# Mutating a nanobody against a DUF302 domain-containing protein

The nanobody covers a mostly helical surface on a DUF302 domain-containing protein from a Flavobacteriales bacterium, along with adjoining loops and the end of the target chain. This surface mixes exposed aromatic and aliphatic side chains with acidic, basic and amide groups.

Target sequence: MKIIFILMFFSLKLYSQINTDMIEVRLLYIKSASDYKSCLKLDSITKQFSKEKFPILYSYNISSSLLSCNHIKNPIKKYAIFKQKSKDLDNIVIENPNSIEIRFLRYMIQSNAPQFLGYDTKIDSDYKFVLDNLNRIDKSLQEFICDLINKQKI

Starting nanobody sequence: QVQLQESGGGLVQAGGSLRLSCAASGSISGISVMGWYRQAPGKLRELVAAIFNDGSTHYADSVKGRFTISRDNAKNTVYLQMNSLKAEDTAVYYCNARKRTPSGLLAYWGQGTQVTVSS

Structure prediction before any mutation:
Amino acid sequence: MKIIFILMFFSLKLYSQINTDMIEVRLLYIKSASDYKSCLKLDSITKQFSKEKFPILYSYNISSSLLSCNHIKNPIKKYAIFKQKSKDLDNIVIENPNSIEIRFLRYMIQSNAPQFLGYDTKIDSDYKFVLDNLNRIDKSLQEFICDLINKQKI
Amino acid sequence: QVQLQESGGGLVQAGGSLRLSCAASGSISGISVMGWYRQAPGKLRELVAAIFNDGSTHYADSVKGRFTISRDNAKNTVYLQMNSLKAEDTAVYYCNARKRTPSGLLAYWGQGTQVTVSS
Repeated sequence: MKIIFILMFFSLKLYSQINTDMIEVRLLYIKSASDYKSCLKLDSITKQFSKEKFPILYSYNISSSLLSCNHIKNPIKKYAIFKQKSKDLDNIVIENPNSIEIRFLRYMIQSNAPQFLGYDTKIDSDYKFVLDNLNRIDKSLQEFICDLINKQKI
Repeated sequence: QVQLQESGGGLVQAGGSLRLSCAASGSISGISVMGWYRQAPGKLRELVAAIFNDGSTHYADSVKGRFTISRDNAKNTVYLQMNSLKAEDTAVYYCNARKRTPSGLLAYWGQGTQVTVSS
């Protein structure tokens, strides 16, 4: 009786930590384009994750670096970060082509990048892939993706 | 600047049909996706159907088999044929176009057309 209760409590604690981490990551991502503090926090909490074990969290770290370009004044530094990190984002998509969240992150960067940077060739394919697979992901991720897509306005 | 004009909404009995139209005008070069979204009171706006330049389509699960999106390229118009309408299809339907521009992707929205399905 007590051993079963302890194992159930331990399982609930692990589940809560995992959900809180992804909930925090996604909230910070939403804020990062307009709030540099949120962008730095997103980098801080995601930079320890390897692409082999945690490709989604690794992709959020790539995204924090790309979003930091909104907050950096030096154009040489901005361009250098963009070139390296957009290549890293493409590589993580190549390695994880069926990850809906990773494809969504690339869709968001491409859709918001100025056209002269040339990082816009996969917008439609990433968008269609995300749409076609929305019913295969959990509800919290579904709501996150749909909220951001619905808020893409004129 | 893209302008989207919706038409074809109205009141219809459950089981009935409506056809929505959305005519795109202005600087329409660079539009790669057009579609329909809907919003019921108290709910988030949701995608209903999309059509891509390559002719491929997407439908929400709730409308598959009942709704058909199509496009007339000569008229720059997309259509949503809505069959077997249900009370839960009651919403404002918005036409959407996604266009690549120098500053990034822009989404353009119509003003919306009301669809009301009575039981």

Numbering runs sequentially along each chain and follows no antibody scheme. All structures and outcomes are computed rather than measured, with each effect reflecting how a modelled interface scores.

At the start, binder residues V33, Y37, F52 and R98 gather around target Y127, while S32 hydrogen-bonds to target D124. In CDR3, R100 forms a salt bridge with target D120, and P102, L105 and A107 make hydrogen bonds between the two backbones. Each step mutates the baseline, meaning the best design so far, and is compared with it.

## Step 1: S103A and G104R

The CDR3 mutations S103A and G104R together score above the baseline and are carried forward. Position 103 only grazes the target with either side chain. Where G104 brushes target S111 and A113, arginine packs against N112. Binder W109 also gains contact with target K153, while binder L105 loses target Y107. The arginine's added surface is a plausible cause, although this step does not separate the two mutations.

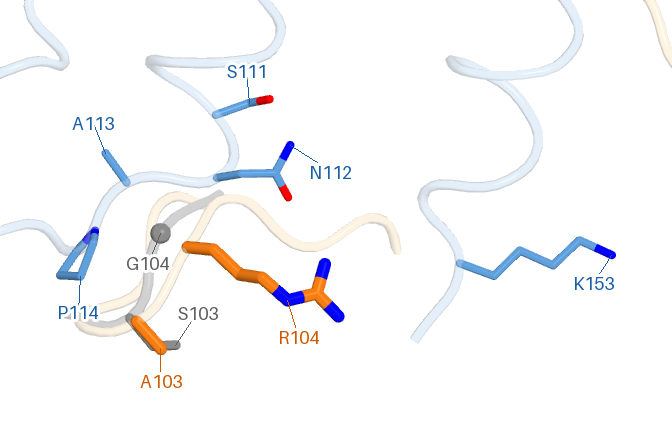
G104R and S103A beside target S111, N112, A113, P114 and K153, with old side chains in gray, new ones in orange and target residues in blue. In every panel, a dashed line is a polar contact in that particular model; the text goes by what most predictions agree on, which may be fewer bonds.

## Step 2: Y108V

Y108V in CDR3 scores about level with the baseline and is not adopted. The tyrosine rests on target I154, whereas the shorter valine finds no lasting partner, and binder L105 regains target Y107. The I154 contact appears dispensable, or its loss is offset.

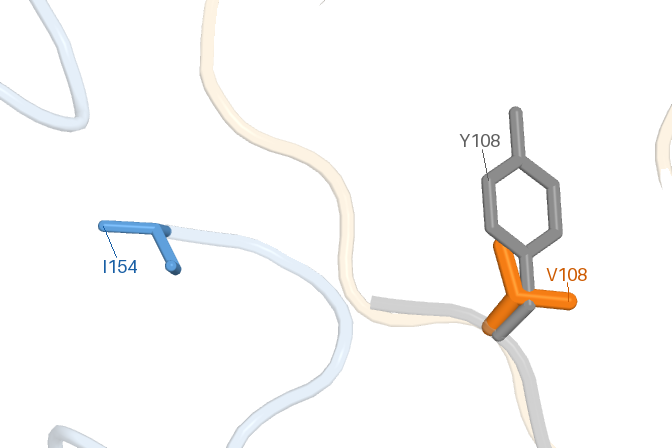
Y108V beside target I154.

## Step 3: R100H, P102W and A103L

With R100H, P102W and A103L in CDR3, the design scores far below the baseline. Beforehand, R100 pairs with target D120, lies against Q115 and hydrogen-bonds to the A113 backbone, while binder P102 bonds to the Q115 backbone. The variant cannot be placed reliably, so its contacts are unknown. Histidine lacks arginine's reach and dependable charge, but the bulkier residues at 102 and 103 could also contribute.

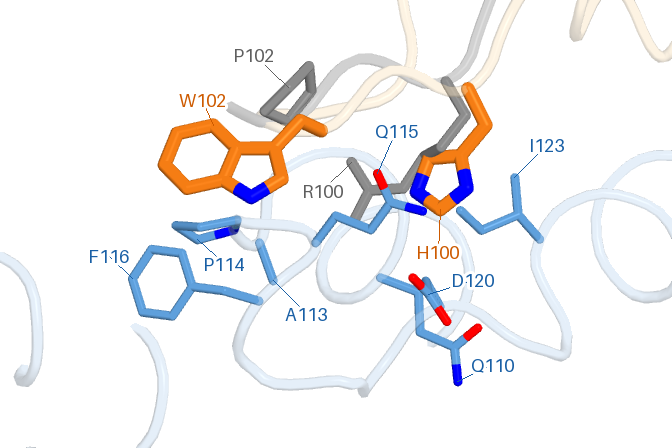
R100H and P102W with target residues including A113, Q115 and D120.

## Step 4: L105F

The CDR3 mutation L105F scores below the baseline, so leucine stays. Phenylalanine keeps the backbone hydrogen bond and packing with target S111 and also reaches I123. These contacts do not explain the decline, though a rigid ring may fit here less comfortably.

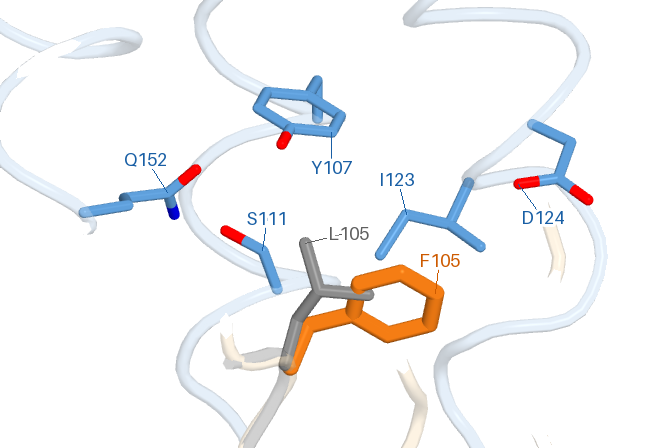
L105F among target Y107, S111, I123, D124 and Q152.

## Step 5: S32K, F52W and L105F

Combining S32K in CDR1, F52W in CDR2 and L105F gives a design that scores below the baseline. Lysine loses the serine's hydrogen bond to target D124. Tryptophan preserves the packing on target D124, Y127 and K128 and supplies its own bond to D124, while F105 again reaches target I123. Among other shifts, binder R100 stops packing against target D120. Since L105F is unfavorable alone, the effects of the other two remain unresolved.

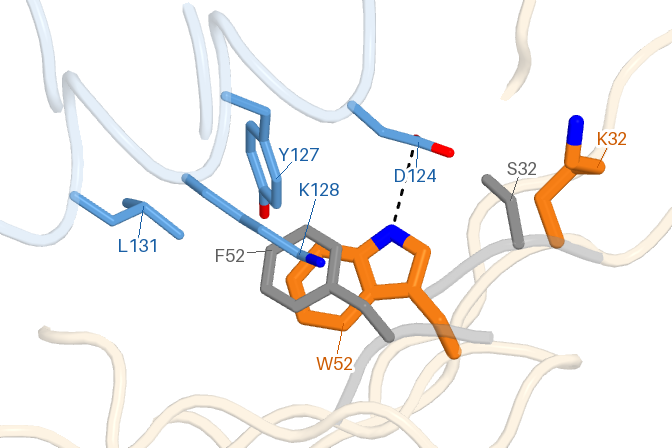
F52W and S32K beside target D124, Y127, K128 and L131.

## Step 6: S56G

S56G in CDR2 leaves the score essentially unchanged, and the baseline stands. Serine leans on target K128, which glycine only skims. This small side chain therefore seems to contribute little.

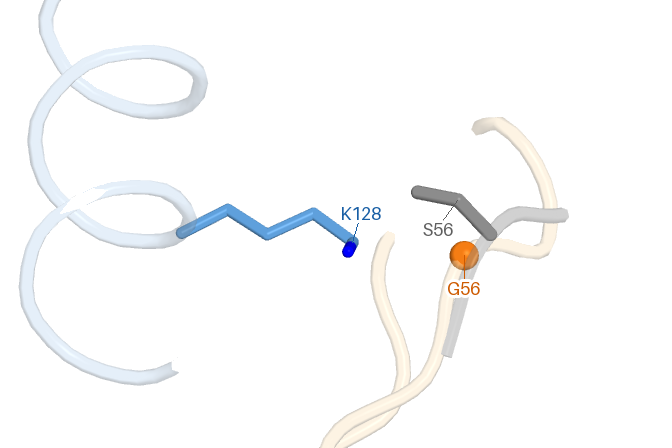
S56G next to target K128.

## Step 7: S32N, F52K and Y108I

The variant carrying S32N, F52K and Y108I scores far below the baseline. Binder positions 32 and 108 lose their contacts with target D124 and I154, respectively. K52 forms a salt bridge with D124, as does binder R98, but the ring's packing across target D124, Y127 and K128 disappears. Binder S56 and H58 lose packing on the same helix. The new charge pairs apparently cannot replace what the three mutations remove.

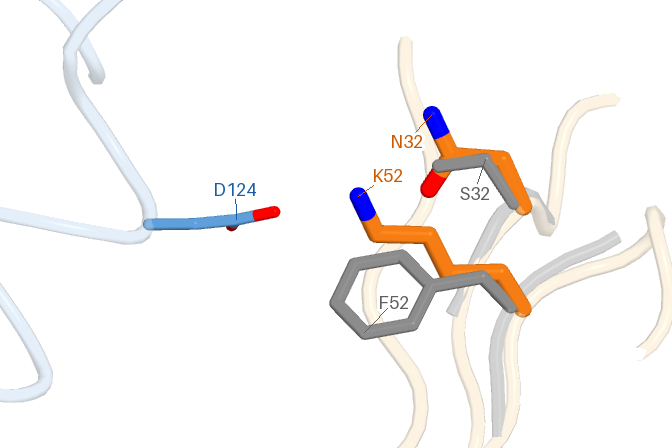
F52K and S32N near target D124, with the old binder laid onto the new pose.

## Step 8: R100S

On its own, R100S scores far below the baseline. Serine is short and uncharged, so it is unlikely to reproduce the arginine's links to target D120, Q115 and the A113 backbone. No dependable arrangement of the complex emerges. This single mutation marks R100 as a likely anchor, and suggests that its replacement could be enough to account for step 3.

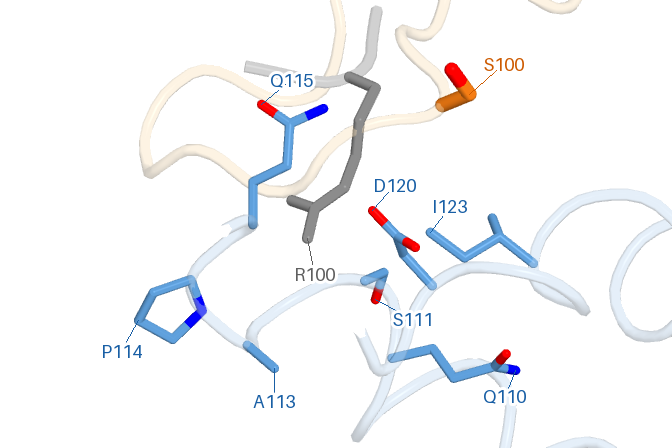
R100S laid onto the earlier design's pose, with target residues including A113, Q115, D120 and I123.

## Step 9: F52M and S56N

Together, F52M and S56N in CDR2 score far below the baseline. Methionine still meets target Y127 and K128 but no longer covers D124, and asparagine keeps the serine's contact with K128. Binder W109 also loses target K153. The contact changes are modest for so large a drop. A flexible chain may substitute poorly for a flat ring, but a cost from S56N cannot be excluded.

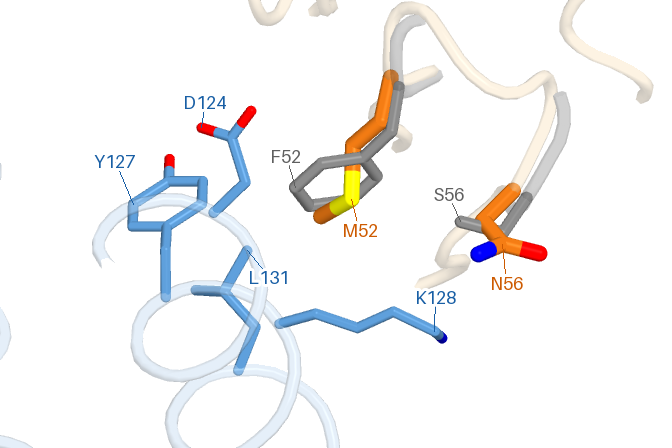
F52M and S56N facing target D124, Y127, K128 and L131.

## Step 10: A103S

The reversion A103S scores on a par with the baseline, which keeps its alanine. Both residues make only glancing contact with target N112, A113 and P114, and binder W109 leaves target K153 without evident cost. Because this variant differs from the start only by G104R, the arginine probably accounts for the gain in step 1.

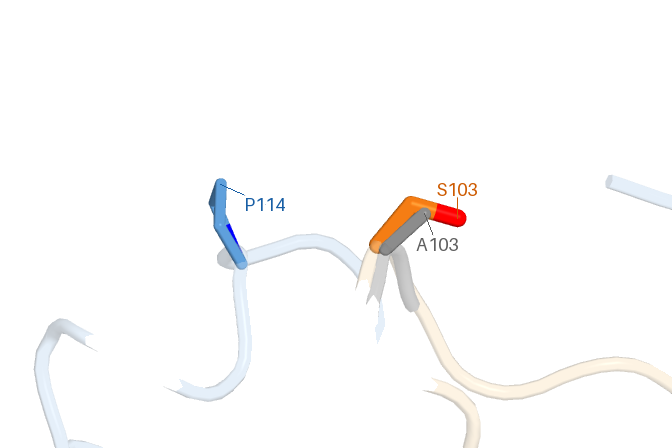
A103S beside target P114.

## Step 11: F52P

F52P scores far below the baseline. Proline retains none of the ring's packing on target D124, Y127 and K128, and the nanobody shifts on the target. Binder S32, S56 and H58 lose contacts along that helix, while new ones form with target Q142, N150 and Q152. The phenylalanine seems to help seat the binder, although proline may also distort the CDR2 backbone.

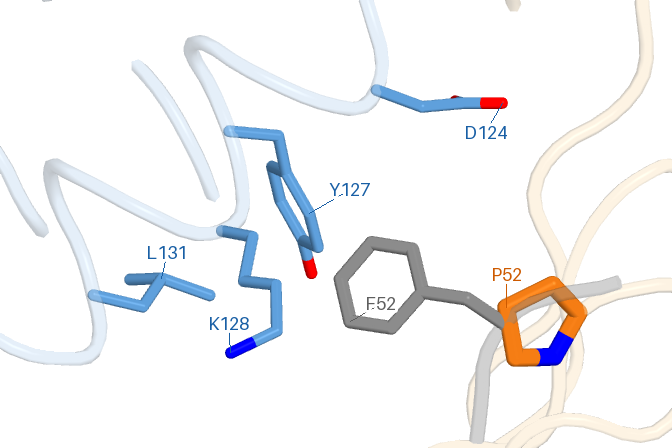
F52P with target D124, Y127, K128 and L131.

## Step 12: A107V

With A107V in CDR3, the design scores above the baseline and replaces it. Alanine packs against target Q152 and makes backbone hydrogen bonds with Q152 and I154; valine exchanges these for packing on N150. Binder R98 moves a hydrogen bond from Q152 to N150, binder H58 shifts its packing from target L131 to D132, and binder L44 meets target E143. Binder S56 loosens from target K128. The benefit may come from this broader resettling around a somewhat larger nonpolar side chain.

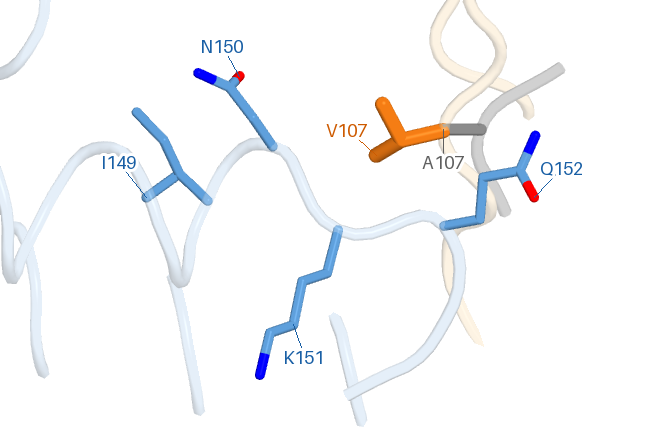
A107V alongside target I149, N150, K151 and Q152.

## Step 13: V33H, T101L and V107D

V33H in CDR1, combined with T101L and V107D in CDR3, scores far below the baseline. Histidine stays on target Y127 and adds a hydrogen bond to D124, while position 101 remains at the fringe of target Q115. D107 lies against target Q152 instead of N150, and the contacts gained in step 12 are undone. The cost of removing water from a carboxylate at 107 is one possible cause, but no mutation is isolated here.

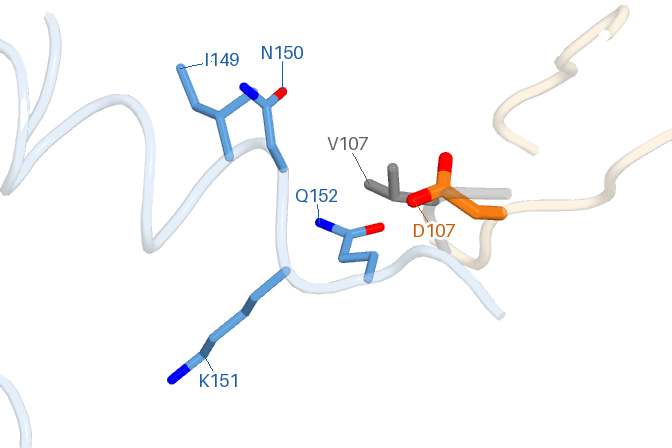
V107D alongside target I149, N150, K151 and Q152.

## Step 14: A103P

The single mutation A103P scores far below the baseline. Position 103 still makes little contact, but its neighbor P102 loses the backbone hydrogen bond to target Q115 and packs against that residue instead. Binder V107 also leaves target N150. Since alanine and serine are interchangeable here, proline's constrained backbone probably bends CDR3 out of a favorable shape.

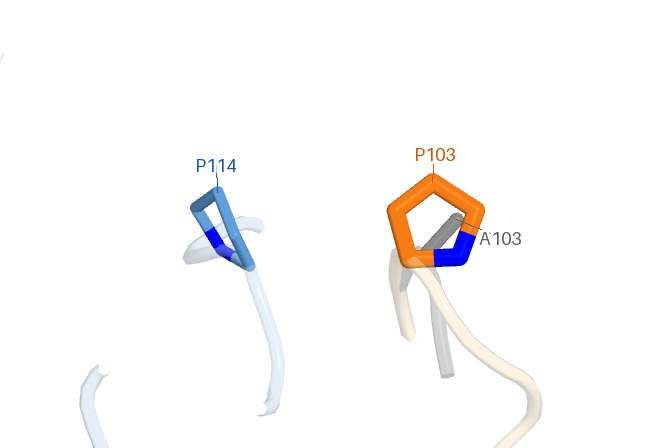
A103P beside target P114.

## Step 15: I28T, S56G and L106V

The combination of I28T, S56G and L106V scores above the baseline, and all three are carried forward. Position 28 in CDR1 has no stable target contact before or after, and G56 gives up a faint one with target K128. In CDR3, V106 packs against target K153, where leucine had no steady partner. Binder H58, D61 and L105 gain contacts with target L131, N135 and I123, respectively. L106V offers the most direct explanation, but the gain can be assigned only to the group.

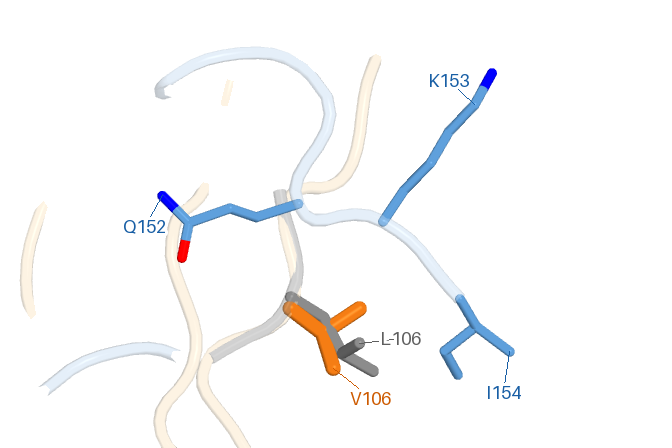
L106V near target Q152, K153 and I154.

## Step 16: T101L, R104W and V107Y

Introducing T101L, R104W and V107Y into CDR3 yields a design that scores far below the baseline. Before the change, T101 grazes target Q115, R104 rests on target N112, and V107 now sits against target Q152. The variant has no trustworthy placement from which to read new contacts. Two large rings may crowd the interface, though the cause remains uncertain.

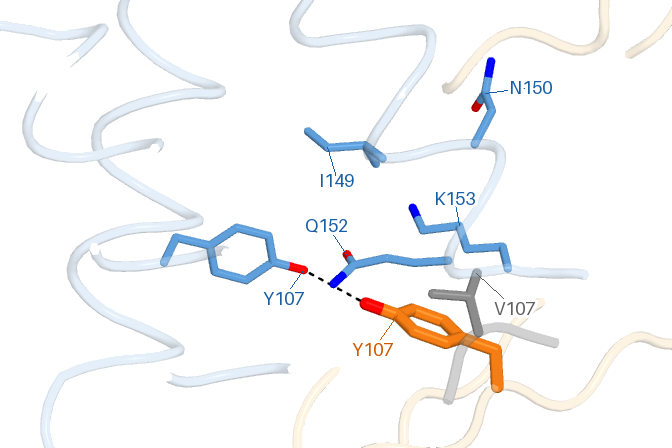
V107Y with target Y107, I149, N150, Q152 and K153.

## The design with I28T, S56G, S103A, G104R, L106V and A107V

The best design overall comes from step 15. It scores far above the starting nanobody, and its interface is predicted with confidence.

Final nanobody sequence: QVQLQESGGGLVQAGGSLRLSCAASGSTSGISVMGWYRQAPGKLRELVAAIFNDGGTHYADSVKGRFTISRDNAKNTVYLQMNSLKAEDTAVYYCNARKRTPARLVVYWGQGTQVTVSS

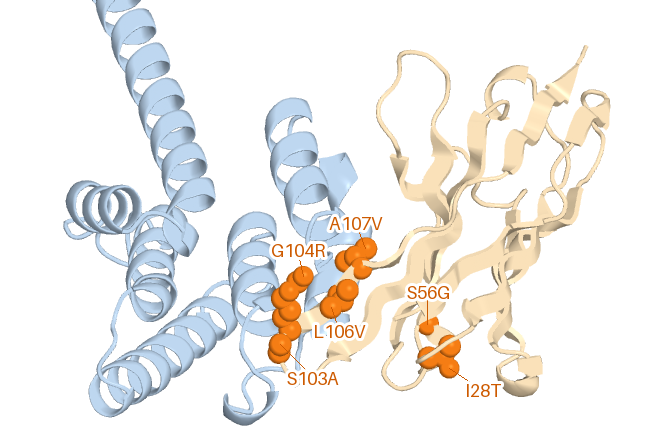
The whole final complex, with the target in pale blue, the binder in pale orange and side chains that differ from the start as orange spheres.

## What this target wants from a binder

The predictions favor keeping two apparent anchors. One is phenylalanine at binder position 52, lying across target D124, Y127 and K128, with binder S32, V33, Y37 and R98 engaging the same patch. Every variant that replaces it scores lower, although only proline is tested alone. The other is arginine at 100, whose length and charge suit target D120 and the nearby loop backbone.

Elsewhere in CDR3, the predictions favor arginine at 104 against target N112, leucine over phenylalanine at 105, and a compact nonpolar valine at 107 near target N150 and Q152. Valine at 106, against target K153, belongs to a favorable combination. Position 103 accepts alanine or serine, while 56 tolerates glycine and 108 tolerates valine.

The predictions argue against proline at 52 or 103 and against shortening R100. They also disfavor combinations that put several bulky residues into CDR3 or an acid at 107. An added contact or salt bridge does not by itself raise predicted binding strength, and every gain here comes with both anchors left in place.